# Designing a nanobody against a DUF2190 domain-containing protein

The target is a DUF2190 domain-containing protein from Burkholderiales.

Target sequence: MGISSLFRGRVAEAAIAAHLILKGGVGAMSCVVAAAATDKLLGTSDELDHVTGEMVDMSVSPIASVRLGGTVVAGDPLTSDANGKAIATTTTGNRIIGFAEVGGVLNDVITYLRAPGVI

Starting nanobody, numbered sequentially along the chain: QVQLVESGGGLVQPGGSLRLSCAASGFTSSDSIMTWVRQAPGKGPEWIAVINNRGRTARTDSTKGRFTISRDNAKNTLYLQMTSLKPEDTALYYCAKYVRSEDGRVRRYRGPGTQVTVSS

All structures and binding effects here are computed rather than measured, so they may be mistaken.

## V to W at position 50

Is binding preserved when the binder's CDR2 changes from V to W at position 50? No, predicted binding is reduced.

V50 rests against the target's F99 and A115, whereas the tryptophan design cannot be placed reliably on the target. The large double ring may fit poorly here. The starting nanobody remains the parent sequence, on which the next mutation is made.

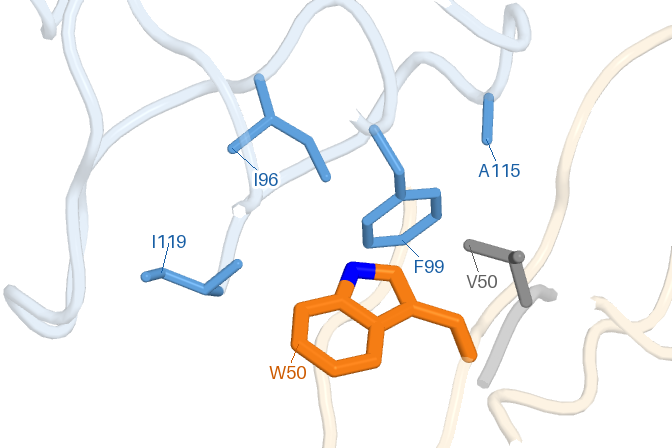
V to W at position 50, with the old side chain gray, the new one orange, and target residues I96, F99, A115 and I119 blue. Each close-up shows one of several predicted models, with close polar atoms joined by dashes; the text goes by what most predictions agree on, which may be fewer bonds.

## R to L at position 105

Does R to L at position 105, in CDR3, weaken or strengthen the binder's grip? It weakens the predicted grip.

R105 has no lasting contact with the target, and the leucine design's placement is uncertain, so contacts do not explain the loss. Arginine stays.

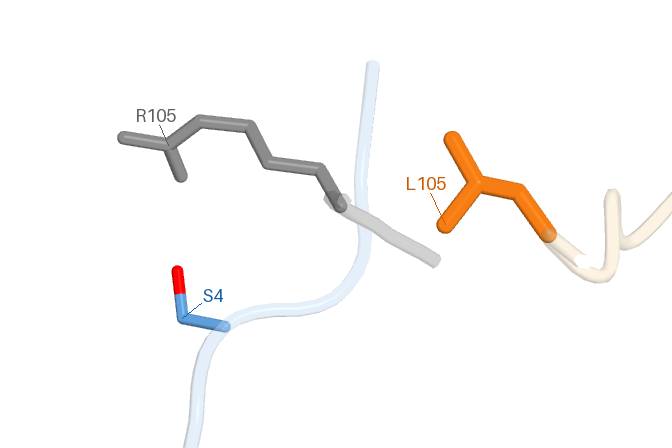
R to L at position 105 near target S4, with the variant laid onto the earlier design's pose.

## Y to W at position 98

Could Y to W at position 98 boost the binder's affinity? No, it is expected to reduce binding.

In CDR3, Y98 lies against the target's I3, P62 and L113. With tryptophan, no dependable binding arrangement emerges, perhaps because this nonpolar patch cannot accommodate the broader ring. Tyrosine is retained.

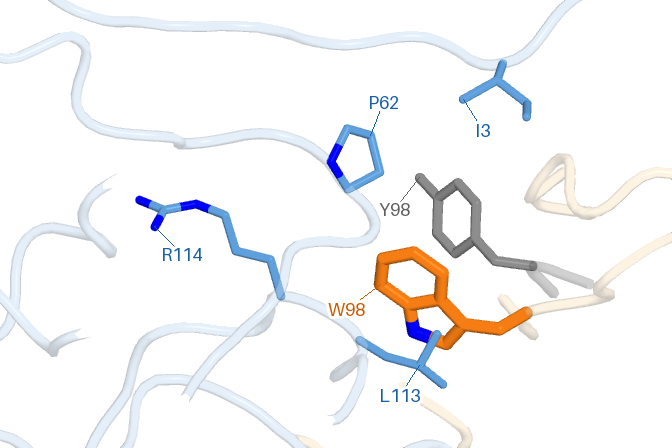
Y to W at position 98, with target I3, P62, L113 and R114.

## R to W at position 56

Can the design with R to W at position 56 out-bind the parent sequence? Yes, it is predicted to.

The CDR2 arginine meets only the target's T90, while tryptophan also reaches P77 and F99. A flat aromatic face probably suits those proline and phenylalanine rings better than a flexible charged chain does. Elsewhere, binder R54, R100 and V106 gain contact with target G75, I63 and P62 respectively, and binder R108 leaves target I3. This design becomes the parent sequence.

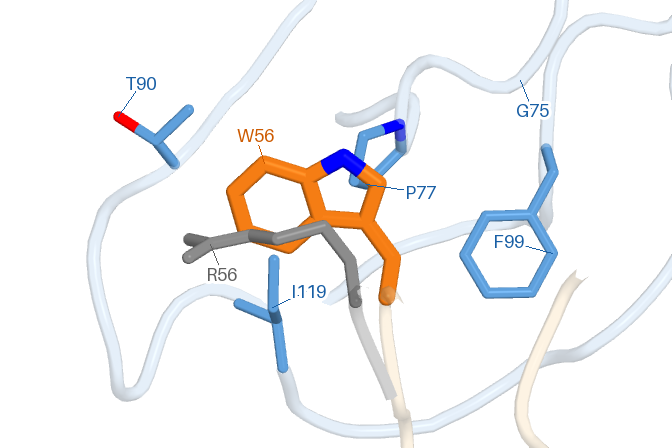
R to W at position 56, with target G75, P77, T90, F99 and I119.

## D to I at position 31

Is binding preserved with D to I at position 31, in CDR1? It is preserved and improved, according to the prediction.

Aspartate makes no consistent contact, but isoleucine settles against the target's A74 and G75. These small, uncharged residues plausibly favor a nonpolar neighbor over a charge that is costly to remove from water.

Binder I33 and V50 also pick up contacts with target F99 and A115 respectively, and framework W47 gains a hydrogen bond to the backbone of target P116. Binder Y98 loses target L113, and binder V106 loses target P62. I31 joins W56 in the parent sequence.

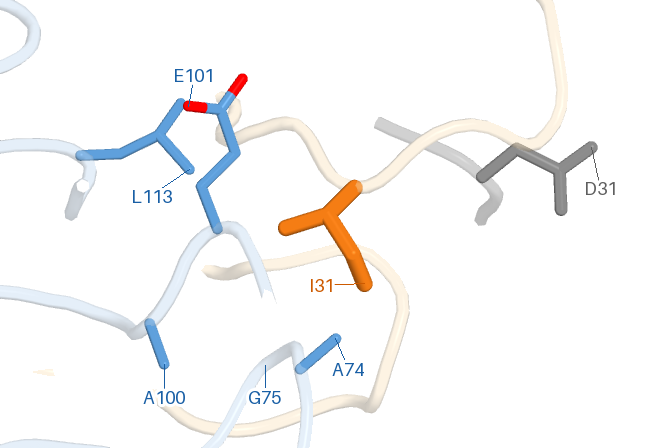
D to I at position 31, with target A74, G75, A100, E101 and L113 and the old binder laid onto the new pose.

## T to S at position 57

Would T to S at position 57 loosen or tighten the binder's hold? It greatly loosens the modelled hold.

Both side chains at this CDR2 position only graze the target's F99, V118 and I119, although binder W47 loses its hydrogen bond to target P116. The local contacts hardly explain so large a drop; threonine's branched shape may help support CDR2. The mutation is dropped.

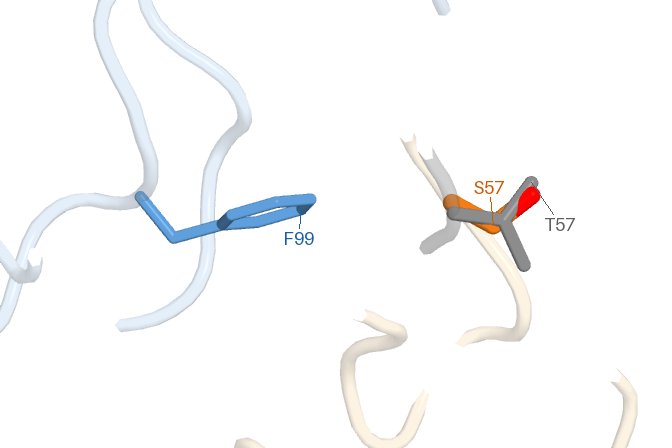
T to S at position 57, with target F99.

## R to N at position 54

Could R to N at position 54, in CDR2, raise affinity? No, predicted binding falls sharply.

R54 donates a hydrogen bond to the backbone of target A74, leans on G75 and forms a salt bridge with D76. The asparagine design has no trustworthy placement. Being shorter and neutral, asparagine probably cannot replace that combination of reach and charge, and arginine stays.

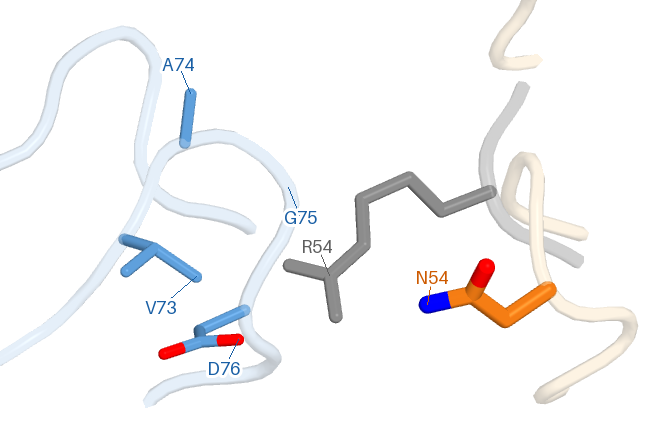
R to N at position 54, with target V73, A74, G75 and D76.

## I to Y at position 31

Can the design with I to Y at position 31 out-bind the parent sequence? No, it is predicted to fall far short.

Isoleucine covers the target's A74 and G75, but with tyrosine it is unclear how the binder sits. A rigid ring with a polar tip may be too bulky for this spot. Isoleucine is kept.

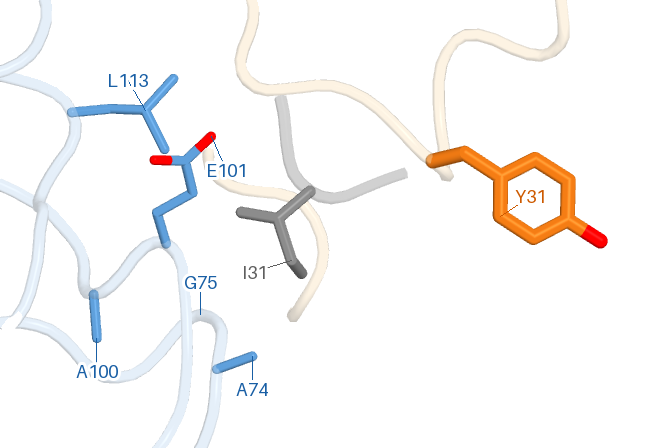
I to Y at position 31, with target A74, G75, A100, E101 and L113 and the variant laid onto the earlier design's pose.

## I to R at position 31

Does binding hold up after I to R at position 31? No, computed binding is reduced.

Arginine gives up the contacts with target A74 and G75 and finds no stable partner. Binder I33 loses target F99, and binder W47 loses its hydrogen bond to target P116 and its contact with G117, though binder Y98 regains target L113. Neither aspartate nor arginine engages here, which suggests that charge of either sign is a poor match. The parent sequence is unchanged.

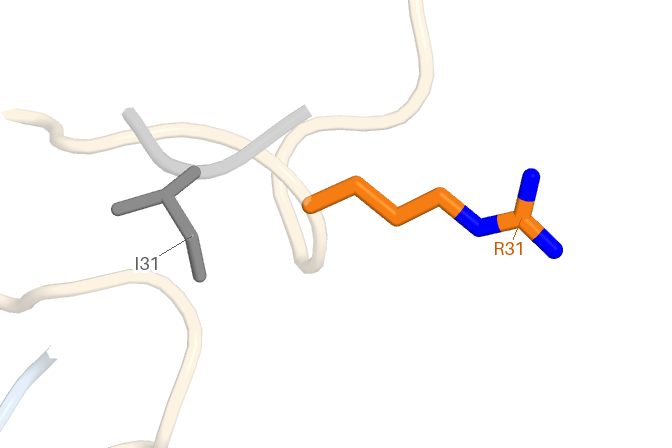
I to R at position 31, with the old binder laid onto the new pose and no target residue close enough to draw.

## V to Y at position 50

Does V to Y at position 50 weaken or strengthen the grip? It strengthens the predicted grip.

Valine touches the target's F99 and A115, whereas tyrosine lies against A115 and P116. Binder W47 gives up its contacts with those last two residues, including the hydrogen bond, and binder A58 gains target G117.

Tyrosine thus seems to take over part of W47's role. Aromatic rings often pair well with proline, but the earlier tryptophan result suggests that ring size and shape matter too. Y50 is carried forward with I31 and W56.

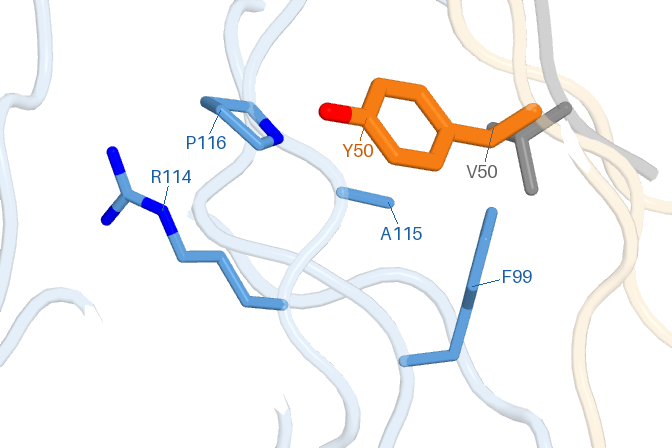
V to Y at position 50, with target F99, R114, A115 and P116.

## S to M at position 32

Could S to M at position 32, in CDR1, boost affinity? No, it is expected to reduce binding greatly.

Serine just brushes the target's L113, and methionine only skims E101 and L113. These faint contacts do not account for the loss, though a larger side chain might disturb the loop. Serine stays.

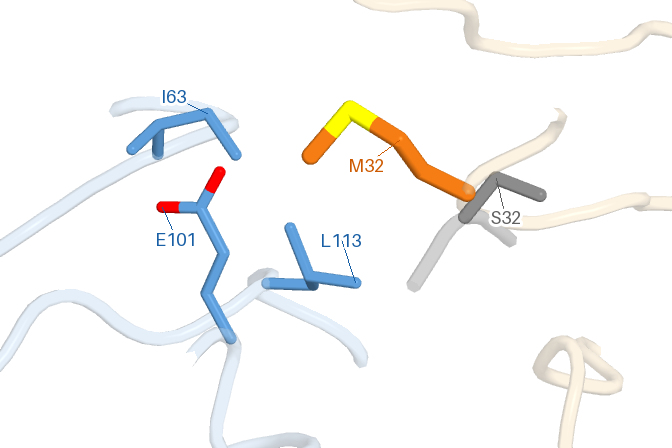
S to M at position 32, with target I63, E101 and L113.

## N to F at position 52

Can the design with N to F at position 52 out-bind the parent sequence? No, its predicted binding is much weaker.

In CDR2, N52 hydrogen-bonds to the backbone of target G75 and touches F99. Phenylalanine meets target P77 and F99 but cannot make that bond. The binder shifts, its R54 loses the hydrogen bond to target A74, and its A58 and R108 part from target G117 and I3 respectively. Added nonpolar contact apparently cannot replace a polar anchor, and asparagine is retained.

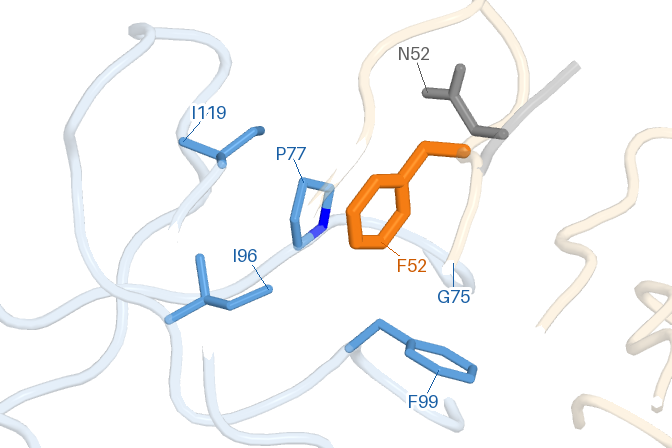
N to F at position 52, with target G75, P77, I96, F99 and I119 and the old binder laid onto the new pose.

## I to M at position 31

Is binding preserved with I to M at position 31? Yes, predicted binding is essentially preserved.

In the current parent sequence, I31 contacts the target's A74, G75 and L113. Methionine keeps these and also reaches E101, with no clear benefit. The position seems to accept a medium-sized nonpolar chain, branched or not. With nothing gained, isoleucine stays.

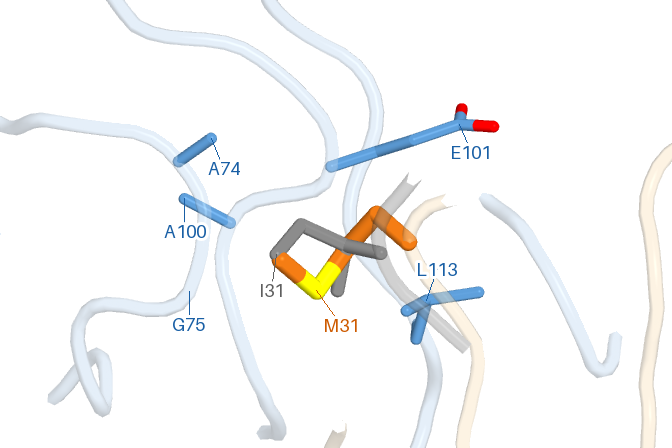
I to M at position 31, with target A74, G75, A100, E101 and L113.

## N to L at position 52

Would N to L at position 52 weaken or strengthen the binder's hold? It weakens the modelled hold severely.

Leucine keeps contact with target F99 and adds I119, but lacks asparagine's hydrogen bond to G75. The binder moves, bringing its W47 against target R114, A115 and P116. Meanwhile, binder I33 loses target L113, binder W56 loses target P77, and binder R54 loses its bond to target A74.

Leucine is close to asparagine in size, so the missing hydrogen bond is a likelier cause than bulk for both losses at this position. The mutation is not kept.

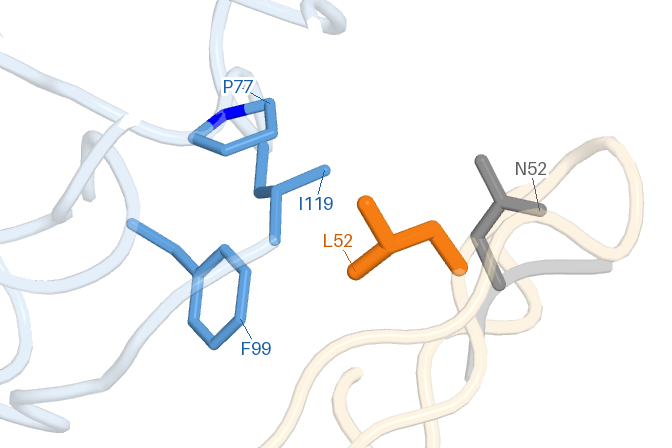
N to L at position 52, with target P77, F99 and I119 and the old binder laid onto the new pose.

## Y to L at position 50

Could Y to L at position 50 increase affinity? No, a large drop is predicted.

Tyrosine rests on the target's A115 and P116, while the leucine design finds no convincing arrangement. Taken with valine and tryptophan, this suggests that nonpolar character alone is insufficient and that tyrosine's particular shape or hydroxyl matters. Y50 remains.

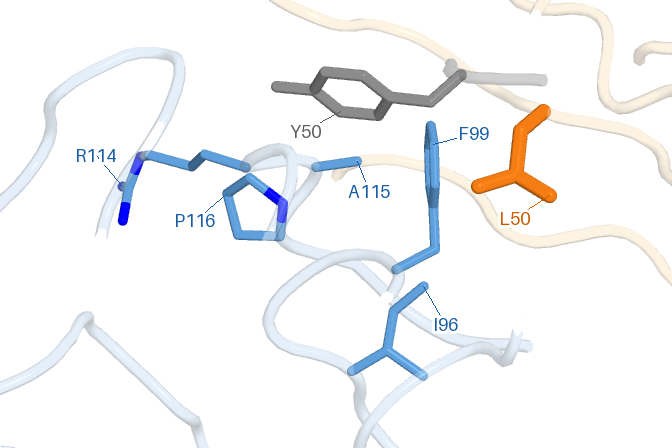
Y to L at position 50, with target I96, F99, R114, A115 and P116.

## S to I at position 32

Can the design with S to I at position 32 out-bind the parent sequence? No, it falls far short in the prediction.

Where serine grazes target L113, isoleucine presses on target A74, and the binder changes position. Binder Y50 trades target P116 for F99, and binder R59 and Y98 gain packing against target V118 and L113 respectively. However, binder R54 loses its hydrogen bond to target A74, and binder W56 leaves target F99. As with methionine, extra nonpolar bulk seems poorly tolerated, and serine is kept.

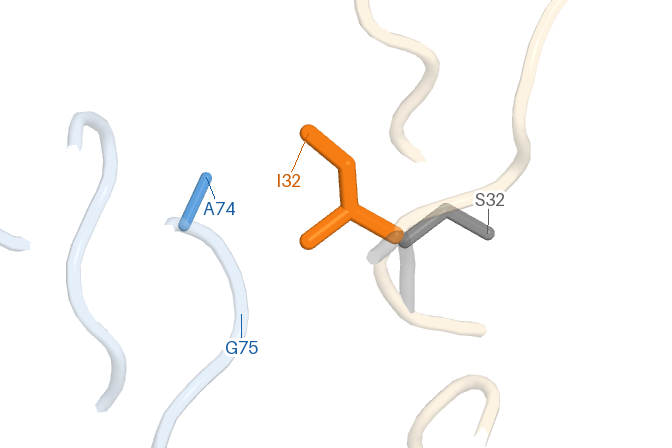
S to I at position 32, with target A74 and G75 and the old binder laid onto the new pose.

## The resulting design

The best design combines D to I at position 31, V to Y at position 50 and R to W at position 56. It is predicted to bind far better than the starting nanobody, and its interface is modelled with confidence.

Final sequence: QVQLVESGGGLVQPGGSLRLSCAASGFTSSISIMTWVRQAPGKGPEWIAYINNRGWTARTDSTKGRFTISRDNAKNTLYLQMTSLKPEDTALYYCAKYVRSEDGRVRRYRGPGTQVTVSS

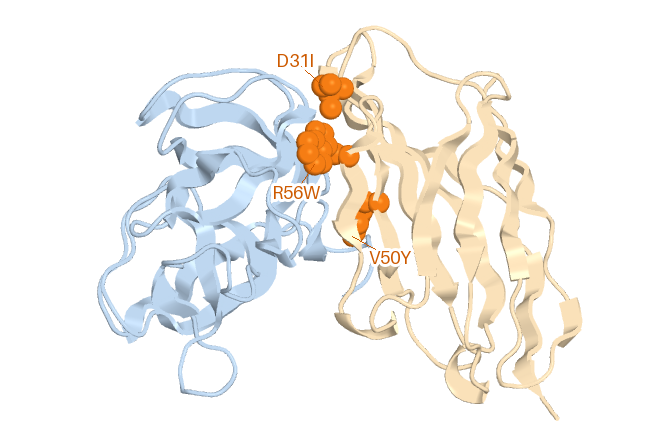
The whole final complex, with the target pale blue, the binder pale orange and the side chains that differ from the start as orange spheres.

## What this target wants from a binder

The predictions favor well-fitted nonpolar and aromatic side chains in CDR1 and CDR2. Tryptophan at binder position 56 covers target P77, T90 and F99, and tyrosine at 50 covers target A115 and P116. Isoleucine or methionine at 31 suits target A74, G75 and L113. In CDR3, tyrosine is favored over tryptophan at 98, beside target P62.

They also favor polar anchors to the target's backbone, with binder N52 bonding to target G75 and binder R54 to target A74. Other modelled links are untested by mutation: binder R59 pairs backbones with target V118, binder D61 and R100 form salt bridges with target R95 and E101 respectively, and binder I33 lies against target F99 and L113.

The predictions discourage charge or tyrosine at binder position 31, larger nonpolar residues at 32, tryptophan or leucine at 50, nonpolar replacements at 52 and a short neutral side chain at 54. They also favor keeping the binder's T57 and R105, even though neither makes much direct contact with the target.